Student: The target is fumarate hydratase from Petrotogaceae: MLNINYPVSLDALKKLKNGDNVLYTGKIIFVTPEALKRFEKYYQLEGVPLYKFVGEFVTCGTFNLAHGEIKSINITEISDYFDFLFEGGANSLIVDKLTTKTLNQLKKYNRPIFKTLSKTISFFDPKLLFYKDIKNGGIIEVWTKRLPIEVLAFDEKEQIRDINNA

The starting nanobody, numbered sequentially like the target, is: QLQLVESGGGLVQAGGSLRLSCTASGSTYLMGWFRQGPGKEREFVASISVISGRIYYADSVKGRFTISRDNAKNTLYLQMNSLKSEDTAVYYCAAVREYPDYKRWSHWGKGTRVTVSS

Modelled complex:
């Protein structure tokens, strides 16, 4: 089982093999669906992104608050924004499942992404970066320690088997 | 140097239609149309992401204008229907060549004039 620590270079990511299990320690940029839509709209109206995802691991999902603090994070798929995030400099993405759409994007970029073993992840030091006006939403920085994730990388033979078994 | 060349502007009667074209000399990540009416600030009209194909329109043109792109010809189009006098402006093609460059809309055409007569 490999340990990978933020920051993770693109060269280090390319050495990972489909199906590898890793323990990730470091930053994740977590974006809620409404915030991601607003972020892309800002880019398309202004011609410049509000925030640089360069070098980051990005994920999409929802969260719940308790006493003004983020209580839990649930990961959801971000395949509609895959091109936007990778072209925006994200080093990798964290998803909850492999889909046909996700497979097509793995083929296009030939760059590994990660799948969580659970929709809910352990995190610390959450920081709301943008879109404070979105109820239960925003662009949020969180940190993980030894988060177990599975590598999803394009391998024509292996990817066909993975989709059939999902 | 990315060059953007607009064409298709002209005089048209209210209620009429016009199609603008913009040919880019190189690769782009985002393309769009802007316009500047007499005595007004330049305003956004529409954009299309070359990467995702996602399209946005200004509220004032939604339902009347259609942006599209021909990847093989590297050409951006704006189909303008149901034209109104307030659509009278110089229309500019704009592009972002590299993402995530911190230069906002960094490349502009010279513009093509559209005049809508009553």
């Amino acid at each position: 089982m490999l340990n990978i620590n933020y920051p993770v270079s693109l060269d280090a990511l390319k050495k990972l093999k489909n199906g590898d299990n890793v323990l990730y320690t470091g930053k994740i940029i977590f974006v809620t669906p409404e915030a991601l839509k607003r972020f892309e709209k800002y880019y398309q109206l202004e011609g410049v992104p509000l925030y640089k995802f360069v070098g980051e691991f990005v994920t999409c999902g929802t969260f719940n608050l308790a006493h003004g603090e983020i209580k839990s994070i649930n990961i959801t798929e971000i395949s509609d924004y895959f091109d936007f995030l990778f072209e925006g400099g994200a080093n990798s993405l964290i998803v909850d499942k492999l889909t046909t759409k996700t497979l097509n994007q793995l083929k296009k970029y030939n760059r590994p992404i990660f799948k969580t073993l659970s929709k809910t992840i352990s995190f610390f030091d959450p920081k709301l970066l943008f879109y404070k006006d979105i109820k239960n939403g925003g662009i949020i920085e969180v940190w993980t320690k030894r988060l177990p994730i599975e590598v999803l990388a394009f391998d024509e033979k292996e990817q066909i088997r993975d989709i059939n078994n999902a | 140097q990315l060059q953007l060349v607009e064409s298709g502007g002209g005089l048209v009667q209210a209620g009429g239609s016009l199609r603008l074209s913009c040919t880019a000399s190189g690769s782009t990540y985002l393309m769009g149309w802007f316009r500047q009416g007499p005595g007004k600030e330049r305003e956004f009209v529409a954009s299309i992401s070359v990467i995702s194909g996602r399209i946005y329109y200004a509220d004032s043109v939604k339902g009347r204008f259609t942006i599209s792109r021909d990847n093989a010809k590297n050409t951006l189009y704006l189909q303008m229907n149901s034209l109104k006098s307030e659509d009278t402006a110089v229309y500019y093609c704009a592009a972002v060549r590299e993402y995530p460059d911190y230069k906002r809309w960094s490349h502009w055409g010279k513009g093509t004039r559209v005049t809508v007569s009553s």

Tutor: All structures and effects here come from computation rather than experiment.

Student: What does p.Ser52Tyr + p.Tyr56Thr do to the nanobody?

Tutor: It is predicted to diminish binding greatly, so the start remains the baseline. Binder Ser52 only grazes target Glu40 and Asp83, while binder Tyr56 rests against target Lys41 and Gln44. Threonine may be too short to replace that ring, but the variant cannot be placed reliably.

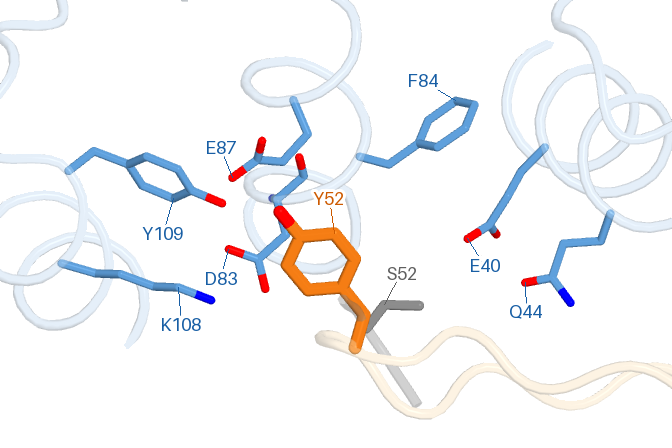
The p.Ser52Tyr swap is overlaid on the earlier pose (old side chain gray, new orange), with target residues including Glu40 and Asp83 in blue. Only one of the repeated predictions is pictured each time, with dashes for its possible hydrogen bonds; a bond that most other predictions lack is treated as absent in the text.

Student: What about p.Ser49Leu?

Tutor: This swap is predicted to boost binding greatly and enters the baseline. Serine hardly reaches target Gln44, whereas leucine lies against target Glu40, Tyr43 and Gln44. The added nonpolar contact probably outweighs the hydrogen bond that binder Ser47 loses to the target's Gln44 backbone.

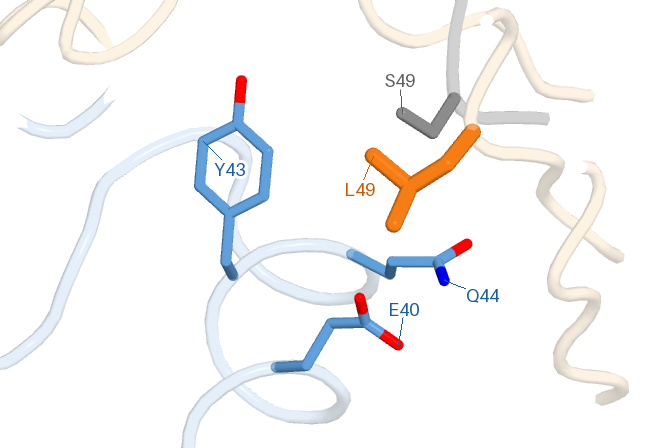
The p.Ser49Leu swap appears with target Glu40, Tyr43 and Gln44.

Student: And p.Ile51Gln + p.Arg54Asn?

Tutor: The calculation strongly disfavors it. Binder Arg54 forms a salt bridge with target Glu40, touches Tyr81 and hydrogen-bonds to Gln44 and the Asp80 backbone. The shorter, neutral asparagine reaches only Glu40, with a hydrogen bond. That loss may be the cost, although binder position 51 also shifts from target Asp83 to Glu87.

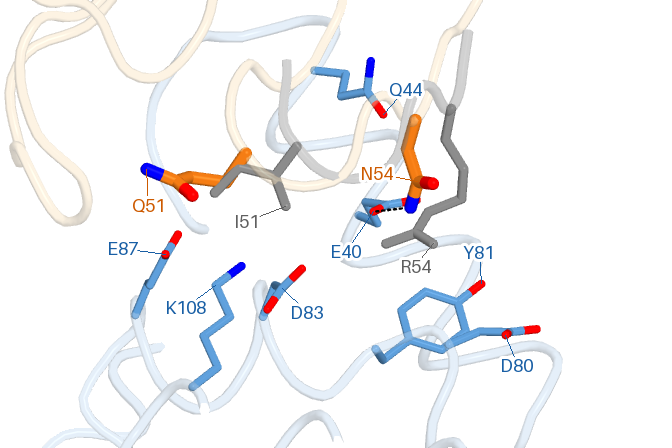
Target Glu40, Tyr81, Asp83 and Glu87 accompany p.Ile51Gln + p.Arg54Asn.

Student: How does p.Leu30Ala + p.Asp101Tyr fare?

Tutor: It is computed to be very unfavorable, with no trustworthy pose. Binder Leu30 leans on target Tyr43 and Gln44, which alanine may be too small to cover. Binder Asp101 is only at the fringe of the interface, but its swap could contribute too.

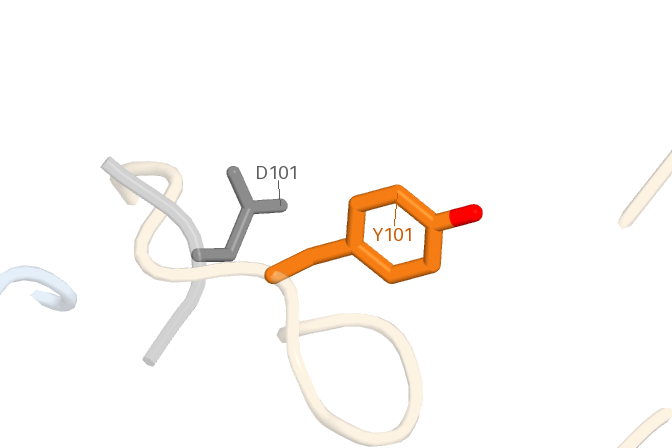
The p.Asp101Tyr swap is overlaid on the earlier pose, with no target residue near enough to draw.

Student: What if the pair is p.Leu30Ala + p.Trp105Tyr?

Tutor: That is predicted to be severely damaging. Besides shortening binder Leu30, it replaces binder Trp105, which hydrogen-bonds to the target's Leu45 backbone and covers Glu46 and Gly47. The new contacts are uncertain. Alanine is a suspect in both trials, though neither isolates it.

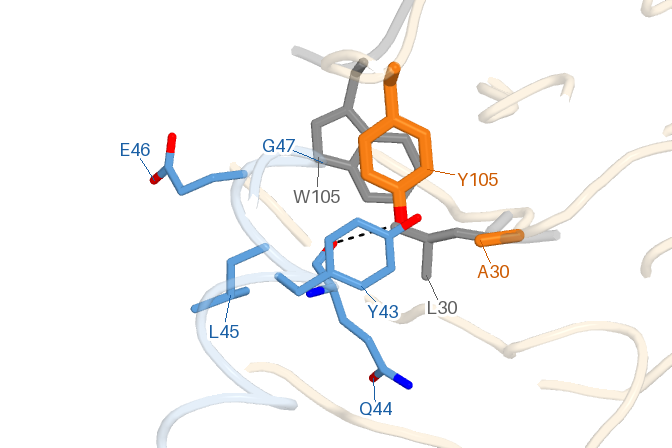
Target Tyr43 through Gly47 are drawn with p.Leu30Ala + p.Trp105Tyr.

Student: What comes of p.Tyr56Lys + p.Arg104His?

Tutor: The pair is predicted to diminish binding sharply, and no dependable pose emerges. Binder Arg104 has a salt bridge to target Glu46 that a mostly neutral histidine is unlikely to keep. The new lysine might also be repelled by target Lys37 and Lys41.

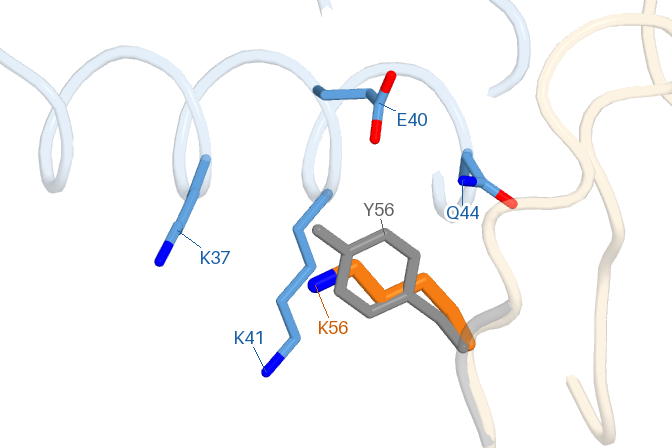
On the earlier pose, p.Tyr56Lys appears with target Lys37, Glu40, Lys41 and Gln44.

Student: And p.Tyr56Asp + p.Tyr99Trp?

Tutor: It is heavily disfavored by the calculation. Binder Tyr99 nestles among target Tyr43, Pro49, Phe84, Glu87 and Gly88. Tryptophan may be too bulky there, and aspartate removes the binder's ring at 56, but without a reliable structure either explanation is a guess.

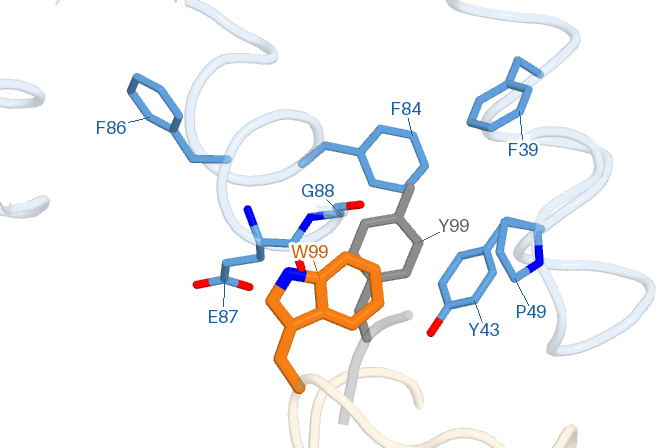
An overlay on the earlier pose shows p.Tyr99Trp near target Tyr43, Pro49 and Phe84.

Student: How about p.Leu49Phe + p.Tyr56Phe?

Tutor: This is computed to be highly unfavorable. Binder Phe49 additionally reaches target Phe84, while binder Phe56 gains target Leu45 but loses a hydrogen bond to the Lys37 backbone. Meanwhile, binder Tyr99 loses target Pro49 and Phe84, and binder Pro100 loses target Gly88. The larger ring at 49 may displace that binder loop.

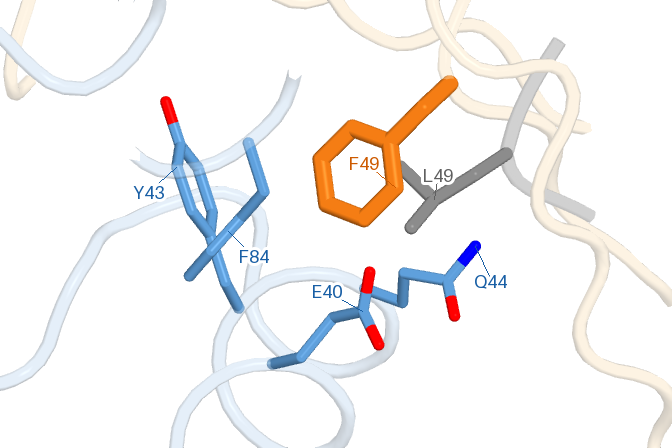
Target Glu40, Tyr43, Gln44 and Phe84 are shown around p.Leu49Phe.

Student: What happens with p.Ile55Thr + p.Tyr56Gln?

Tutor: It is predicted to be advantageous and becomes the baseline. Binder position 55 only skims target Gln44 either way. Binder Gln56 keeps target Lys41 and Gln44 but drops the Lys37 bond. Binder Ser47 moves its hydrogen bond from target Gln44's side chain to its backbone, and binder Ile51 gains target Glu87. These adjustments may help, but neither swap can be credited alone.

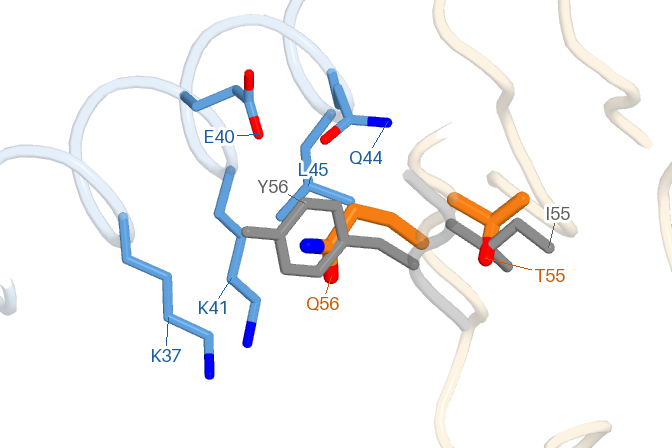
Target Lys37, Lys41 and Gln44 accompany p.Ile55Thr + p.Tyr56Gln.

Student: And p.Gln56Trp + p.Tyr99Ile?

Tutor: The pair is predicted to be very damaging, with no credible placement. Isoleucine may fill the site between target Tyr43, Pro49 and Phe84 less well than a flat ring, and tryptophan could crowd target Lys41 and Gln44.

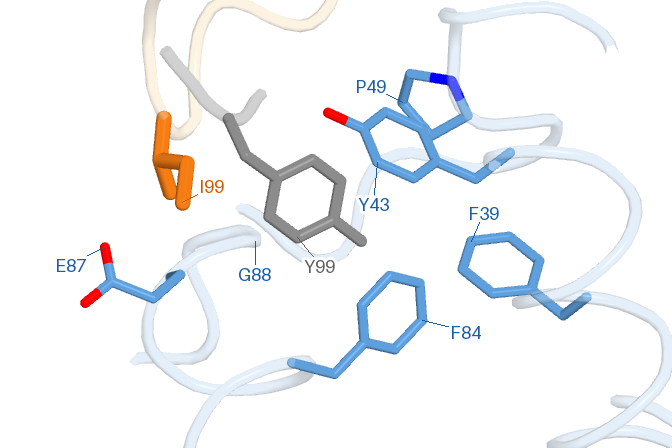
Laid onto the earlier pose, p.Tyr99Ile appears among target Tyr43, Pro49 and Phe84.

Student: What does p.Pro100Phe do?

Tutor: It is predicted to be tolerated, with essentially no change, so the baseline keeps proline. Proline touches target Gly88, and phenylalanine adds target Lys52, Val54 and Gly89. The contacts do not explain why the wider coverage brings no benefit.

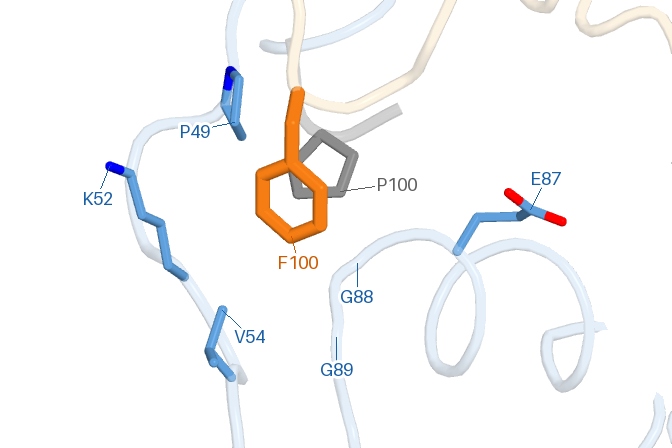
The p.Pro100Phe swap is drawn beside target Lys52, Val54, Gly88 and Gly89.

Student: How does p.Tyr29Glu + p.Leu30Asn turn out?

Tutor: The calculation strongly disfavors it, and its pose is unresolved. Both original binder residues lie against target Tyr43, so small polar replacements plausibly leave that ring uncovered. The new glutamate could also repel target Glu87, which binder Tyr29 touches.

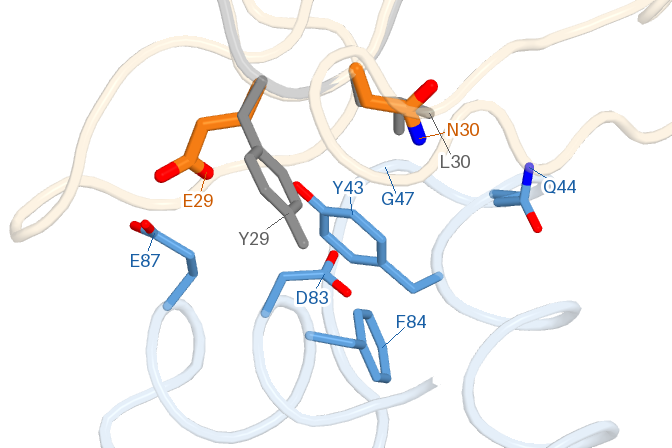
The earlier pose frames p.Tyr29Glu + p.Leu30Asn with target Tyr43, Gln44 and Glu87.

Student: What about p.Gln56Tyr + p.Tyr99Phe?

Tutor: It is computed to be unfavorable, so the baseline stands. Binder Tyr56 adds target Leu45 to glutamine's contacts, and binder Phe99 keeps the same neighbors as tyrosine. Nothing in those contacts accounts for the decline.

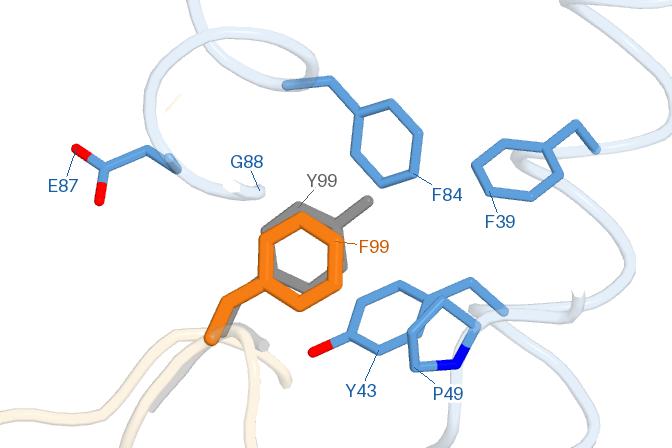
Target Tyr43, Pro49, Phe84 and Glu87 are shown with p.Tyr99Phe.

Student: What is the effect of p.Arg54Tyr + p.Tyr102Ala?

Tutor: It is predicted to be highly damaging, and the variant's placement is uncertain. Tyrosine lacks the charge for binder Arg54's salt bridge with target Glu40, and alanine is probably too small to reach target Pro49 and Lys52 as binder Tyr102 does. Either loss could contribute.

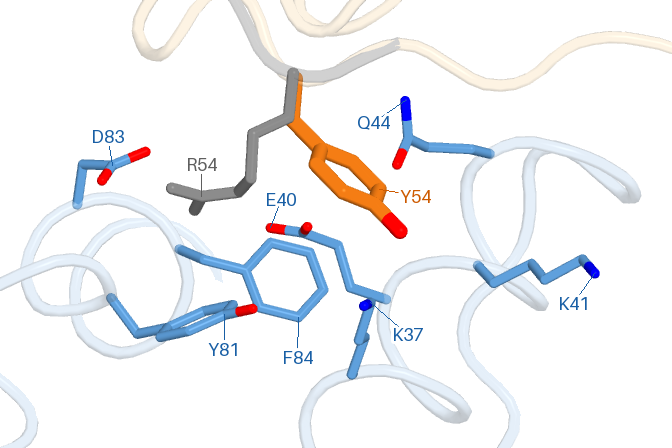
Superimposed on the earlier pose, p.Arg54Tyr appears with target Glu40, Gln44 and Tyr81.

Student: And p.Gln56Tyr + p.Pro100Thr?

Tutor: This pair is predicted to boost binding, and both swaps are carried forward. Binder Tyr56 again spans target Lys41, Gln44 and Leu45, while binder Thr100 meets target Gly88 as proline does. Removing proline's backbone constraint without adding bulk might let the loop settle better, though threonine is not tested alone.

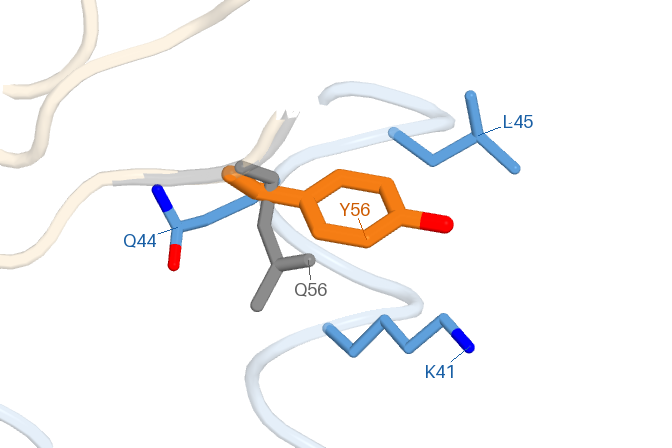
The p.Gln56Tyr swap is shown beside target Lys41, Gln44 and Leu45.

Student: What follows from p.Tyr99Phe + p.Trp105Tyr?

Tutor: It is favored by the calculation and becomes the baseline. Binder Phe99 keeps tyrosine's partners and adds target Phe53, which suits a nonpolar ring. Binder Tyr105 hydrogen-bonds to the target backbone at Gln44 instead of Leu45, still covering Glu46 and Gly47. Binder Ser47 loses its own bond to that backbone, and binder Tyr102 gains target Val48. Each swap also occurs in a disfavored pair, so context appears to matter.

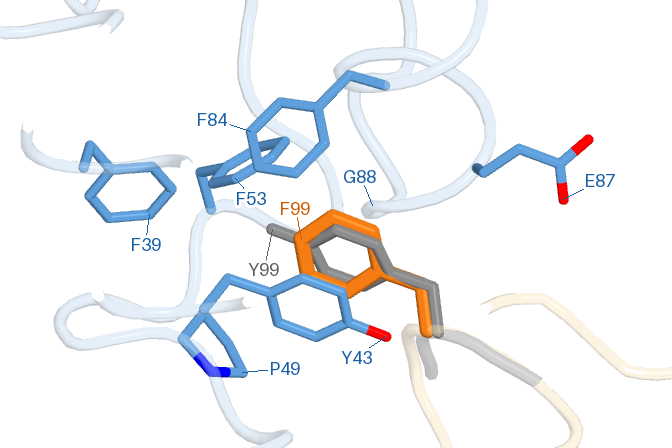
The p.Tyr99Phe swap appears among target Tyr43, Pro49, Phe53 and Phe84.

Student: And p.Leu49Ile + p.Phe99Thr?

Tutor: That is predicted to diminish binding greatly. Binder Ile49 loses target Tyr43. Binder Thr99 retains only target Glu87, hydrogen-bonding to its backbone, and binder Thr100 and Tyr102 lose target Gly88 and Val48, respectively. The new bond probably cannot repay so much lost hydrophobic contact.

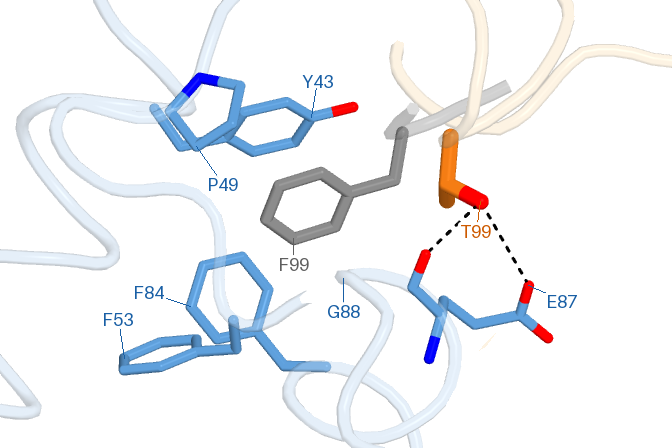
Target Tyr43, Phe53, Phe84 and Glu87 are drawn around p.Phe99Thr.

Student: Which design ranks highest overall?

Tutor: The one carrying p.Ser49Leu + p.Ile55Thr + p.Tyr99Phe + p.Pro100Thr + p.Trp105Tyr. It is computed to be far more favorable than the start, and its interface is modelled with confidence: QLQLVESGGGLVQAGGSLRLSCTASGSTYLMGWFRQGPGKEREFVASILVISGRTYYADSVKGRFTISRDNAKNTLYLQMNSLKSEDTAVYYCAAVREFTDYKRYSHWGKGTRVTVSS

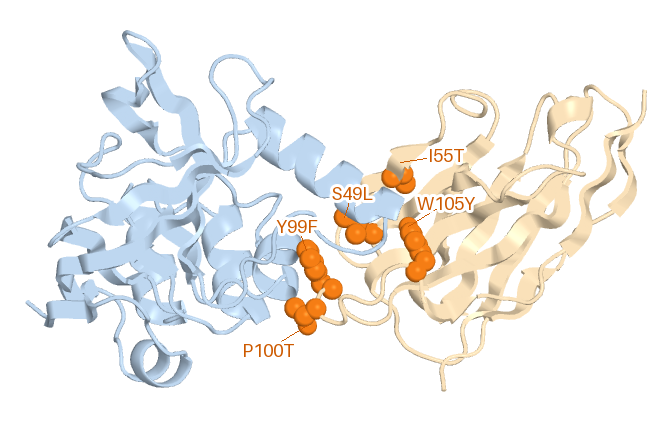
The whole complex shows the target in pale blue and the binder in pale orange, with side chains that differ from the start as orange spheres.

Student: What does this target want from a binder?

Tutor: The predictions favor hydrophobic cover around target Tyr43. On the binder, that means leucine at 49, the only gain isolated by a single swap, with Tyr29 and Leu30 alongside. Binder position 99 suits phenylalanine or tyrosine, set against target Tyr43, Pro49 and Phe84.

Around this core, they favor binder arginines at 54 and 104 to pair with target Glu40 and Glu46. They also favor an aromatic hydrogen-bond donor at binder position 105, and tyrosine or glutamine at 56 beside target Lys41 and Gln44.

They argue against shrinking binder Leu30, replacing those arginines, using phenylalanine or isoleucine at 49, or putting tryptophan or a nonaromatic residue at 99. These warnings rest on paired swaps, so the blame on any one residue remains an inference.